# Antibody mutations against the ABC transporter Uup C-terminal domain-containing protein

The target, an ABC transporter Uup C-terminal domain-containing protein from Bacillota (unprefixed residues): MNNSKDKEYFEQKLEWVKYRIKMLNKIEEKLREMKGLAKYVKDNDLDEEEIQEINTKIDSLREEVVEMDEKSKTFWLDNQ

The starting Fv (heavy chain H: and light chain L:, each numbered sequentially): VH: EVQLQQSGPELVKPGASVKMSCKASGYTFNNSLLHWVKQKPGQGLEWIGYINTKDGETKYNEKFKGKATLTSDKSSSTAYMELSSLTSEDSAVYYCARHGSKMYWGQGTLVTVSA VL: DIVMTQSPATLSVTPGDRVSLSCRASQSVGLVVHWYRQKSHESPRLLIKYNNQLQSGIPSRFSGSGSGSDFTLSINSVEPEDVGVYYCQNNENNILTFGSGTKLEIK

A model of the two together, with the target as the first chain:
Amino acid sequence: MNNSKDKEYFEQKLEWVKYRIKMLNKIEEKLREMKGLAKYVKDNDLDEEEIQEINTKIDSLREEVVEMDEKSKTFWLDNQ
Amino acid sequence: EVQLQQSGPELVKPGASVKMSCKASGYTFNNSLLHWVKQKPGQGLEWIGYINTKDGETKYNEKFKGKATLTSDKSSSTAYMELSSLTSEDSAVYYCARHGSKMYWGQGTLVTVSA
Amino acid sequence: DIVMTQSPATLSVTPGDRVSLSCRASQSVGLVVHWYRQKSHESPRLLIKYNNQLQSGIPSRFSGSGSGSDFTLSINSVEPEDVGVYYCQNNENNILTFGSGTKLEIK
Repeated sequence: MNNSKDKEYFEQKLEWVKYRIKMLNKIEEKLREMKGLAKYVKDNDLDEEEIQEINTKIDSLREEVVEMDEKSKTFWLDNQ
Repeated sequence: EVQLQQSGPELVKPGASVKMSCKASGYTFNNSLLHWVKQKPGQGLEWIGYINTKDGETKYNEKFKGKATLTSDKSSSTAYMELSSLTSEDSAVYYCARHGSKMYWGQGTLVTVSA
Repeated sequence: DIVMTQSPATLSVTPGDRVSLSCRASQSVGLVVHWYRQKSHESPRLLIKYNNQLQSGIPSRFSGSGSGSDFTLSINSVEPEDVGVYYCQNNENNILTFGSGTKLEIK
């Protein structure tokens, strides 16, 4: 069970786990930012143009979150 | 272009009242909050309160309740702040400001309370 | 009640220096921090909105960073015209809360 190919596979999987954790932490940060912006719109009397600016920013953050999740959720040696 | 034009400087005695104005041009007066901010010489910015020019709703910083009274007149696109029972602590520049997609500040009204 | 704490109170620098001005919120405010500069005898001017959105006409040497409760305004290479007082500001429930300000001086 400990031939060189198995060892290499599990060493790579450990590196992927570290990478996935790093991306999940960044994802969590961006989700908190999106929640904060949504709360700002809810809790303040903003004009329509400012609301549109914020919605665009939320959408951009959402797209970043989706991209980071898609790029990191699959271990690169399992993609065949 | 959006402008907030404030009334001129006031030299007043302790115990008196003063009413200053903030006239808006270049935007719809009744679709945003108009804030008032105090700045004593050489000091920071202190929020006084706002008036919602759509419906006249006001909110005040607790420090300024009983000191400041905010009103507005839609027909002239003008907001007003009255300061009562003036003391030397009220000597400051007072700004009106509109927050929104762009940030607009009036030029300030200097109030000097002197015996 | 949100309190915005700025440090240092005064910062004396030489033209060309890189400087950082700190603003700390008493609780998380997400990205809702705006930065102003006030020059002597002038109204405050908005530099940065929503933490890192540089406003039109503001030089690219200005930038904002941070999130949650800790925010930084950075000036990559200070120029003499950057003298003034810098304020951070947050909005919550239509209440404006300003930091105490950082005075930037040239030696």

All structures and binding effects described here were computed, and however plausible they seem, none was measured.

## 1. L:Asn91→Leu, L:Asn93→Tyr and L:Asn94→Arg

The first design replaced three asparagines in CDR-L3. L:Asn91 had rested against Tyr40, and L:Asn93 and L:Asn94 had made backbone hydrogen bonds to Asn44, in the target's interhelical loop. L:Asn94 had also hydrogen-bonded to the side chain and backbone of Asp45.

The combination was predicted to bind worse, so the starting Fv remained the incumbent. No reliable pose emerged. Larger side chains may have disturbed the close polar fit to the loop, but no single mutation could be blamed.

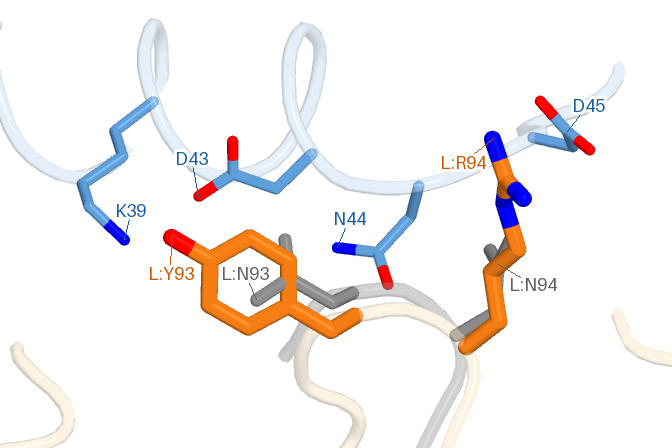
L:Asn94→Arg and L:Asn93→Tyr near Lys39, Asp43, Asn44 and Asp45, with old side chains in gray, new ones in orange and target residues in blue. Here and below, any dashes link polar atoms that lie close in one sampled model; a bond that most other predictions lack is treated as absent in the text.

## 2. L:Val32→Asp, L:Glu92→Asn and L:Asn94→Leu

L:Val32, in CDR-L1, had packed against Tyr40. In CDR-L3, L:Glu92 had formed a salt bridge with Lys39, while L:Asn94 had held Asn44 and Asp45.

The predicted effect was strongly negative, and the design was dropped. Its placement on the target was uncertain, leaving only chemical inference. Aspartate would have put a charge against an aromatic ring, asparagine could not keep the salt bridge, and leucine had no side-chain hydrogen bond to offer Asp45.

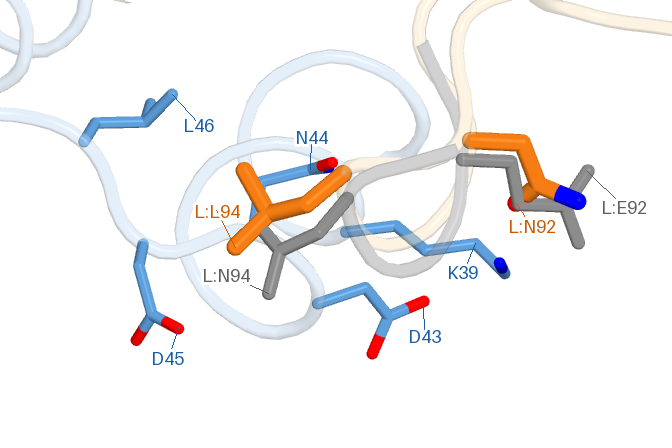
L:Asn94→Leu and L:Glu92→Asn, with the variant laid onto the earlier pose, beside Lys39, Asp43, Asn44, Asp45 and Leu46.

## 3. L:Asn91→Met

Here L:Asn91, the short polar CDR-L3 residue lying against Tyr40, was changed on its own.

Methionine was expected to enhance affinity, and this design became the incumbent. L:Met91 kept the Tyr40 contact and reached Asn44 as well. Elsewhere, H:His99 settled against Glu50 and L:Ser67 hydrogen-bonded to Glu33. A long, flexible, nonpolar side chain probably suited the space beside the tyrosine ring better than a short amide did.

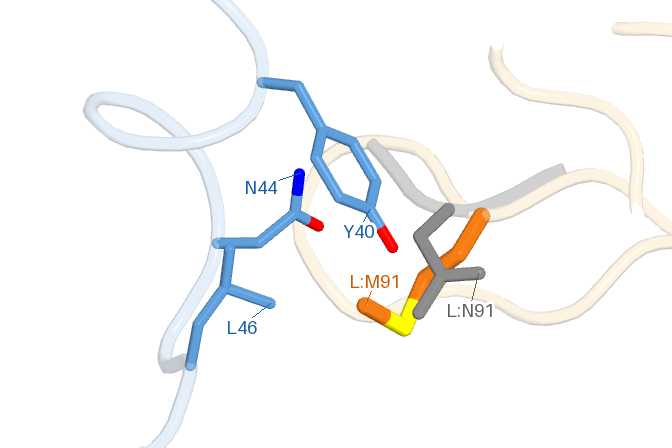
L:Asn91→Met with Tyr40, Asn44 and Leu46.

## 4. L:Gln53→Thr

L:Gln53, in CDR-L2, had only grazed Glu53 and Lys57 on the second of the two contacted helices.

Predicted binding was essentially unchanged, and the incumbent stood. The shorter threonine just brushed Lys57. Neither side chain engaged the target firmly in this background, which probably left little to gain or lose.

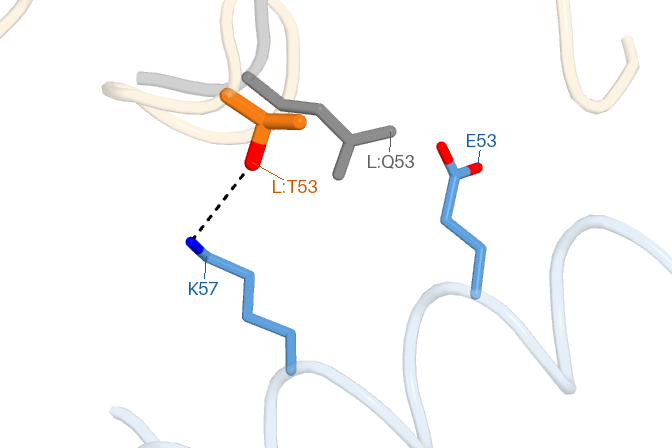
L:Gln53→Thr with Glu53 and Lys57.

## 5. L:Met91→Phe

This design put an aromatic ring in place of the CDR-L3 methionine that had lain against Tyr40 and Asn44.

It scored below the incumbent, and methionine stayed. L:Phe91 touched both residues and added Leu46, but the contacts of H:His99 with Glu50 and L:Ser67 with Glu33 disappeared. The rigid ring may have shifted the Fv enough to cost more at a distance than it gained locally.

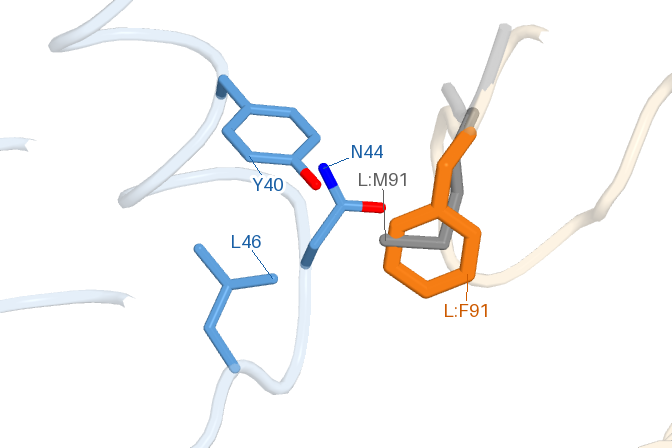
L:Met91→Phe with Tyr40, Asn44 and Leu46.

## 6. L:Leu31→Val

In CDR-L1, L:Leu31 had leaned on Glu33 and Leu37 of the first contacted helix.

Shortening it had no appreciable predicted effect, so leucine was retained. Valine preserved both contacts, while L:Tyr50 picked up Leu37 and L:Ser67 lost its hydrogen bond to Glu33. The position appeared to accept either aliphatic side chain.

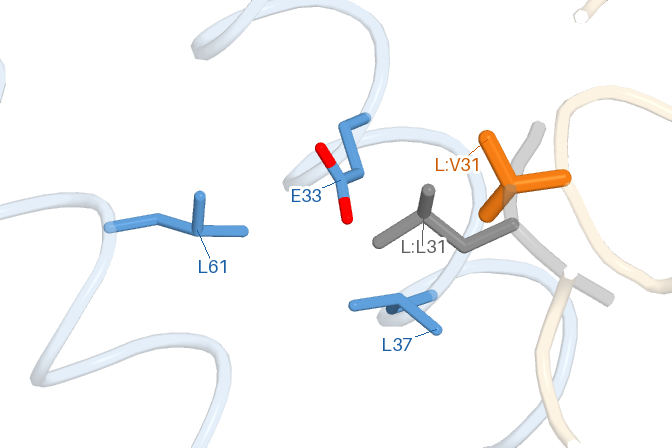
L:Leu31→Val with Glu33, Leu37 and Leu61.

## 7. L:Gly30→Asp

The neighboring CDR-L1 residue, L:Gly30, had made no lasting contact with the target.

Aspartate was predicted to boost binding and joined L:Met91 in the incumbent. It formed salt bridges with Arg32 and Lys35 and packed against the lysine. The surroundings rearranged too: L:Val32 gained Gly36 and Leu37, and L:His34 hydrogen-bonded to Tyr40, while L:Leu31 let go of Glu33 and Leu37 and H:His99 left Glu50. A carboxylate suited this basic patch, but the benefit could also have come from replacing a flexible glycine and reseating the loop on the helix.

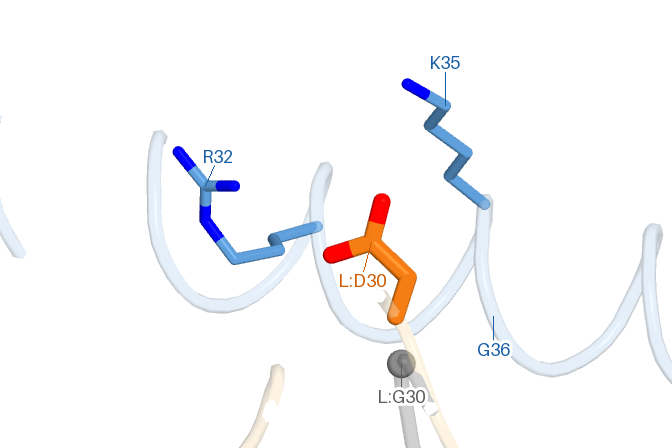
L:Gly30→Asp, with the old binder laid onto the new pose, beside Arg32, Lys35 and Gly36.

## 8. H:Ser32→His, L:Val32→Tyr and L:Met91→Gln

H:Ser32, in CDR-H1, had had no stable partner. L:Val32 had covered Gly36, Leu37 and Tyr40, and L:Met91 had packed on Tyr40 and Asn44, with a backbone hydrogen bond to the latter.

Together, the mutations were expected to reduce affinity sharply, and none was kept. H:His32 reached Asp47. L:Tyr32 retained the valine's contacts and hydrogen-bonded to the Glu33 backbone, whereas L:Gln91 bonded to Asn44 but lost Tyr40. L:Tyr50 gained Tyr40 and lost Glu53, and the salt bridge from L:Asp30 to Lys35 broke. Crowding over Gly36 and the loss of nonpolar packing at L:91 were both plausible causes, and could not be separated.

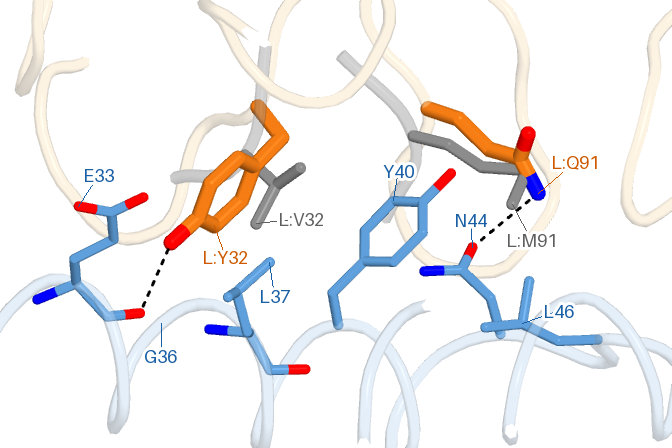
L:Val32→Tyr and L:Met91→Gln with Glu33, Gly36, Leu37, Tyr40, Asn44 and Leu46.

## 9. H:Asn31→Ser

H:Asn31 sat in CDR-H1 without any persistent target contact.

The serine design scored level with the incumbent and was not adopted. H:Ser31 came only marginally within reach of Asp47, which suggested a peripheral position. L:Tyr50 lost its packing and hydrogen bond with Glu50, at no evident cost.

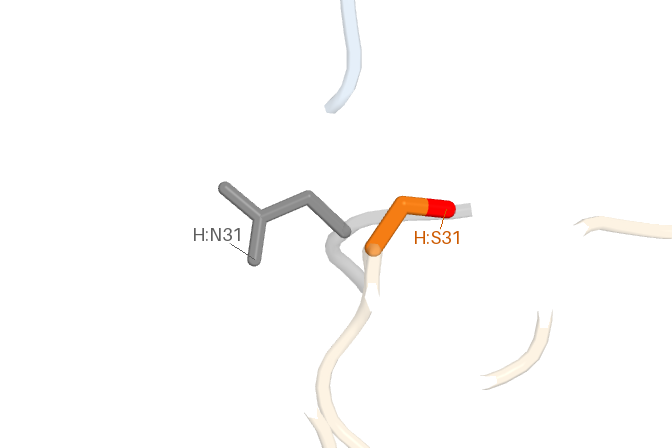
H:Asn31→Ser, with no target residue close enough to be drawn.

## 10. L:Asp30→Arg

This mutation reversed the charge of the CDR-L1 aspartate that had paired with Arg32 and Lys35.

The design was predicted to bind about as well as the incumbent, which kept its aspartate. L:Arg30 lost both salt bridges but still packed against Lys35. L:Tyr50 also released Glu50, and a hydrogen bond between L:Gln53 and Glu53 vanished. Such tolerance argued against charge as the main source of the gain in design 7. Packing on Lys35, or simply having a residue less flexible than glycine, fitted both results better.

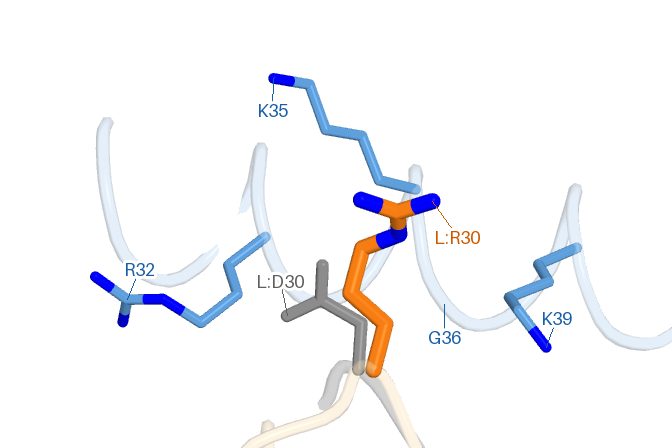
L:Asp30→Arg with Arg32, Lys35, Gly36 and Lys39.

## 11. L:Tyr50→Arg

L:Tyr50, in CDR-L2, had spanned both helices. It had packed against Leu37, Glu50, Glu53, Ile54 and Lys57 and hydrogen-bonded to the two glutamates.

The predicted effect was neutral, and tyrosine was retained. Arginine lay against Leu37, Tyr40 and Ile54 and formed salt bridges with Glu50 and Glu53. Hydrogen bonds were lost from L:Asn52 to Lys57, L:Gln53 to Glu53 and L:Asn94 to Asp45. Both side chains offered a nonpolar body and a polar tip, which probably let either fit this hydrophobic patch with its acidic rim.

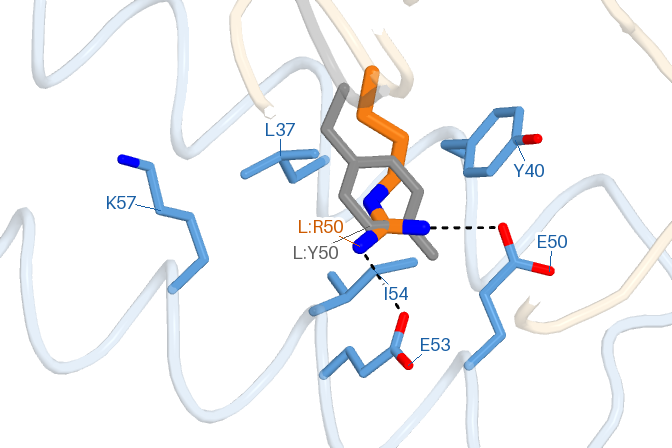
L:Tyr50→Arg with Leu37, Tyr40, Glu50, Glu53, Ile54 and Lys57.

## 12. H:Ser101→Arg, L:Asn51→Tyr and L:Asn94→Tyr

H:Ser101, in CDR-H3, had touched and hydrogen-bonded to Glu49. L:Asn51, in CDR-L2, had skimmed Glu33, and L:Asn94 had maintained its hydrogen bonds to Asn44 and Asp45.

These larger residues were predicted to diminish binding greatly, leaving the incumbent in place. No dependable pose was found. Although arginine would have complemented the nearby glutamates, any of the three might have been too bulky. As in designs 1 and 2, replacing L:Asn94 coincided with an uncertain pose, though always alongside other mutations.

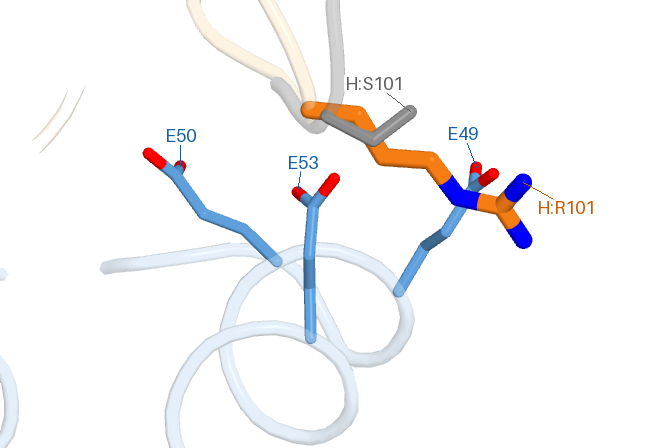
H:Ser101→Arg, with the variant laid onto the earlier pose, beside Glu49, Glu50 and Glu53.

## 13. H:Ser32→Tyr, L:Gln53→Thr and L:Asn93→Lys

H:Ser32 had lacked a regular contact. In this background L:Gln53 had hydrogen-bonded to Glu53, and L:Asn93 had bonded to Asn44 through the backbone.

The design was predicted to bind better and took over as incumbent with all three mutations. H:Tyr32 packed against and hydrogen-bonded to Asp47, L:Thr53 bonded to Lys57, and L:Lys93 preserved the backbone link to Asn44. H:His99 engaged Asp45, and H:Ser101 gained a hydrogen bond to Tyr40 while losing its packing on Glu49. The salt bridge from H:Arg98 to Asp47 was lost, as was the hydrogen bond from L:Tyr50 to Glu50.

A closer heavy-chain fit to the acidic loop was a plausible explanation. However, only L:Gln53→Thr had been tried alone, with a neutral prediction in an earlier background, so the credit belonged to the set.

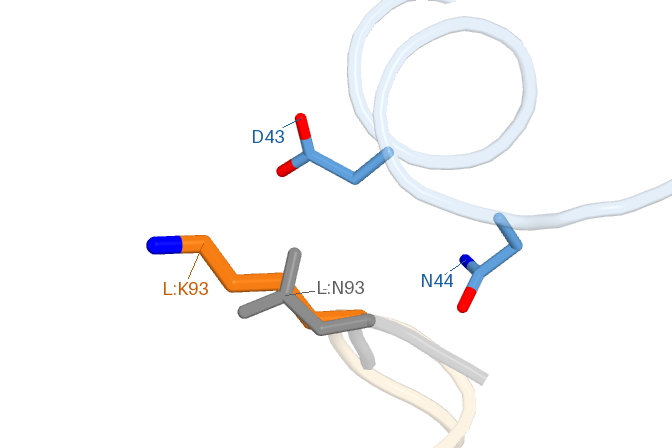
L:Asn93→Lys with Asp43 and Asn44.

## 14. L:Asp30→Asn, L:Lys49→His and L:Asn51→Phe

L:Asp30 had paired with Arg32 and Lys35, and the framework residue L:Lys49 had formed a salt bridge with Glu53. L:Asn51 had made only glancing contact with Glu33.

This design scored far below the incumbent and was discarded. L:Asn30 packed on Gly36 in place of Lys35, L:His49 scarcely reached Glu53, and L:Phe51 lay against Glu33. L:Val32 lifted off Gly36 and Leu37, and L:Tyr50 switched its hydrogen bond from Glu53 to Glu50. H:Lys102 paired with Glu53 and L:Leu31 regained Glu33, apparently without compensating.

Since arginine had been tolerated at L:30, losing the negative charge there was an unlikely sole cause. The lost L:Lys49 salt bridge or displacement by the phenylalanine ring could have contributed.

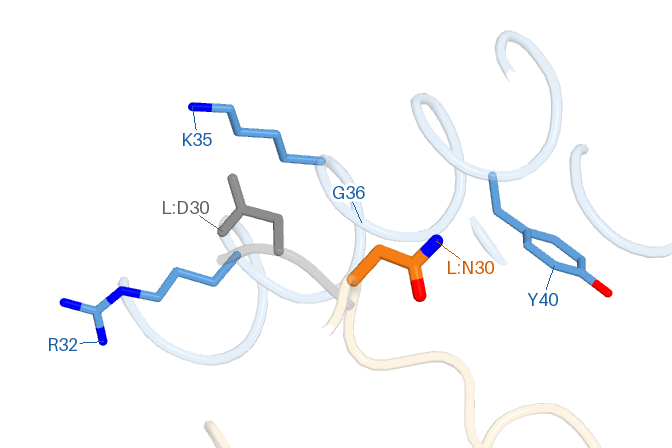
L:Asp30→Asn with Arg32, Lys35, Gly36 and Tyr40.

## 15. H:Thr53→Pro

H:Thr53, in CDR-H2, had made no sustained contact with the target.

Proline was expected to leave affinity much as it was, and the incumbent was kept. The new residue also stayed clear of the target, consistent with a position outside the binding surface.

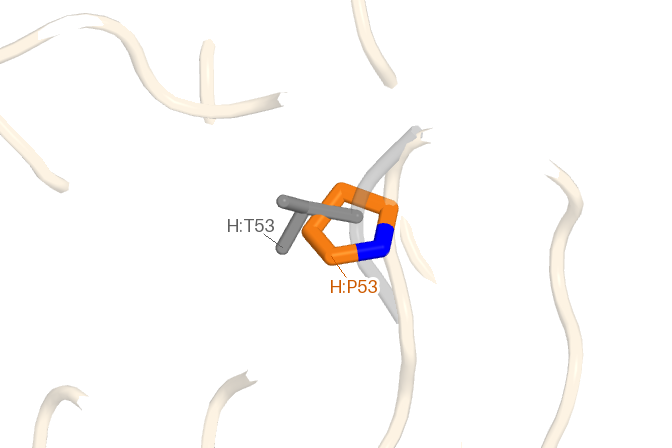
H:Thr53→Pro, with no target residue near enough to be drawn.

## The best design and what the target favors

Design 13 was the best overall and was predicted to bind far better than the starting Fv, with a confidently modelled interface. It carried H:Ser32→Tyr, L:Gly30→Asp, L:Gln53→Thr, L:Asn91→Met and L:Asn93→Lys.

Its sequence: VH: EVQLQQSGPELVKPGASVKMSCKASGYTFNNYLLHWVKQKPGQGLEWIGYINTKDGETKYNEKFKGKATLTSDKSSSTAYMELSSLTSEDSAVYYCARHGSKMYWGQGTLVTVSA VL: DIVMTQSPATLSVTPGDRVSLSCRASQSVDLVVHWYRQKSHESPRLLIKYNNTLQSGIPSRFSGSGSGSDFTLSINSVEPEDVGVYYCQNMEKNILTFGSGTKLEIK

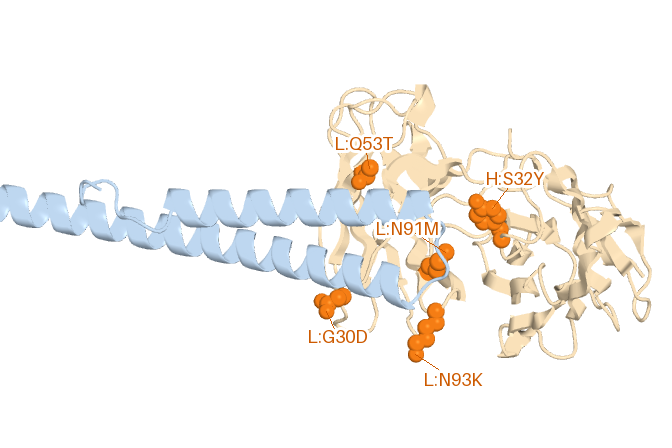
The whole final complex, with the target in pale blue, the binder in pale orange and side chains that differ from the start as orange spheres.

The predictions favored a binder that covered Gly36, Leu37, Tyr40 and Ile54, mainly with its light chain. Flexible, nonpolar methionine was preferred at L:91 over asparagine or phenylalanine. Compact valine fitted at L:32, and L:50 accepted tyrosine or arginine, each combining packing with a polar tip. At L:30, both aspartate and arginine reached Lys35, so a side chain able to do so seemed more important than its charge.

Around this center, the favored design supplied polar partners: L:Lys49 for Glu53, L:Glu92 for Lys39, and L:Asn52 and L:Thr53 for Lys57. It held the Asn44–Asp47 loop through the CDR-L3 backbone, L:Asn94, H:His99 and H:Tyr32, although their separate contributions were not established.

The predictions argued against a rigid ring at L:91. More tentatively, because these mutations came only in combinations, they discouraged replacing L:Asn94, putting charge or bulk at L:32, placing aromatics at L:51, and removing the L:Lys49 or L:Glu92 salt bridges. The substitutions tried at the peripheral H:31 and H:53 offered no predicted gain.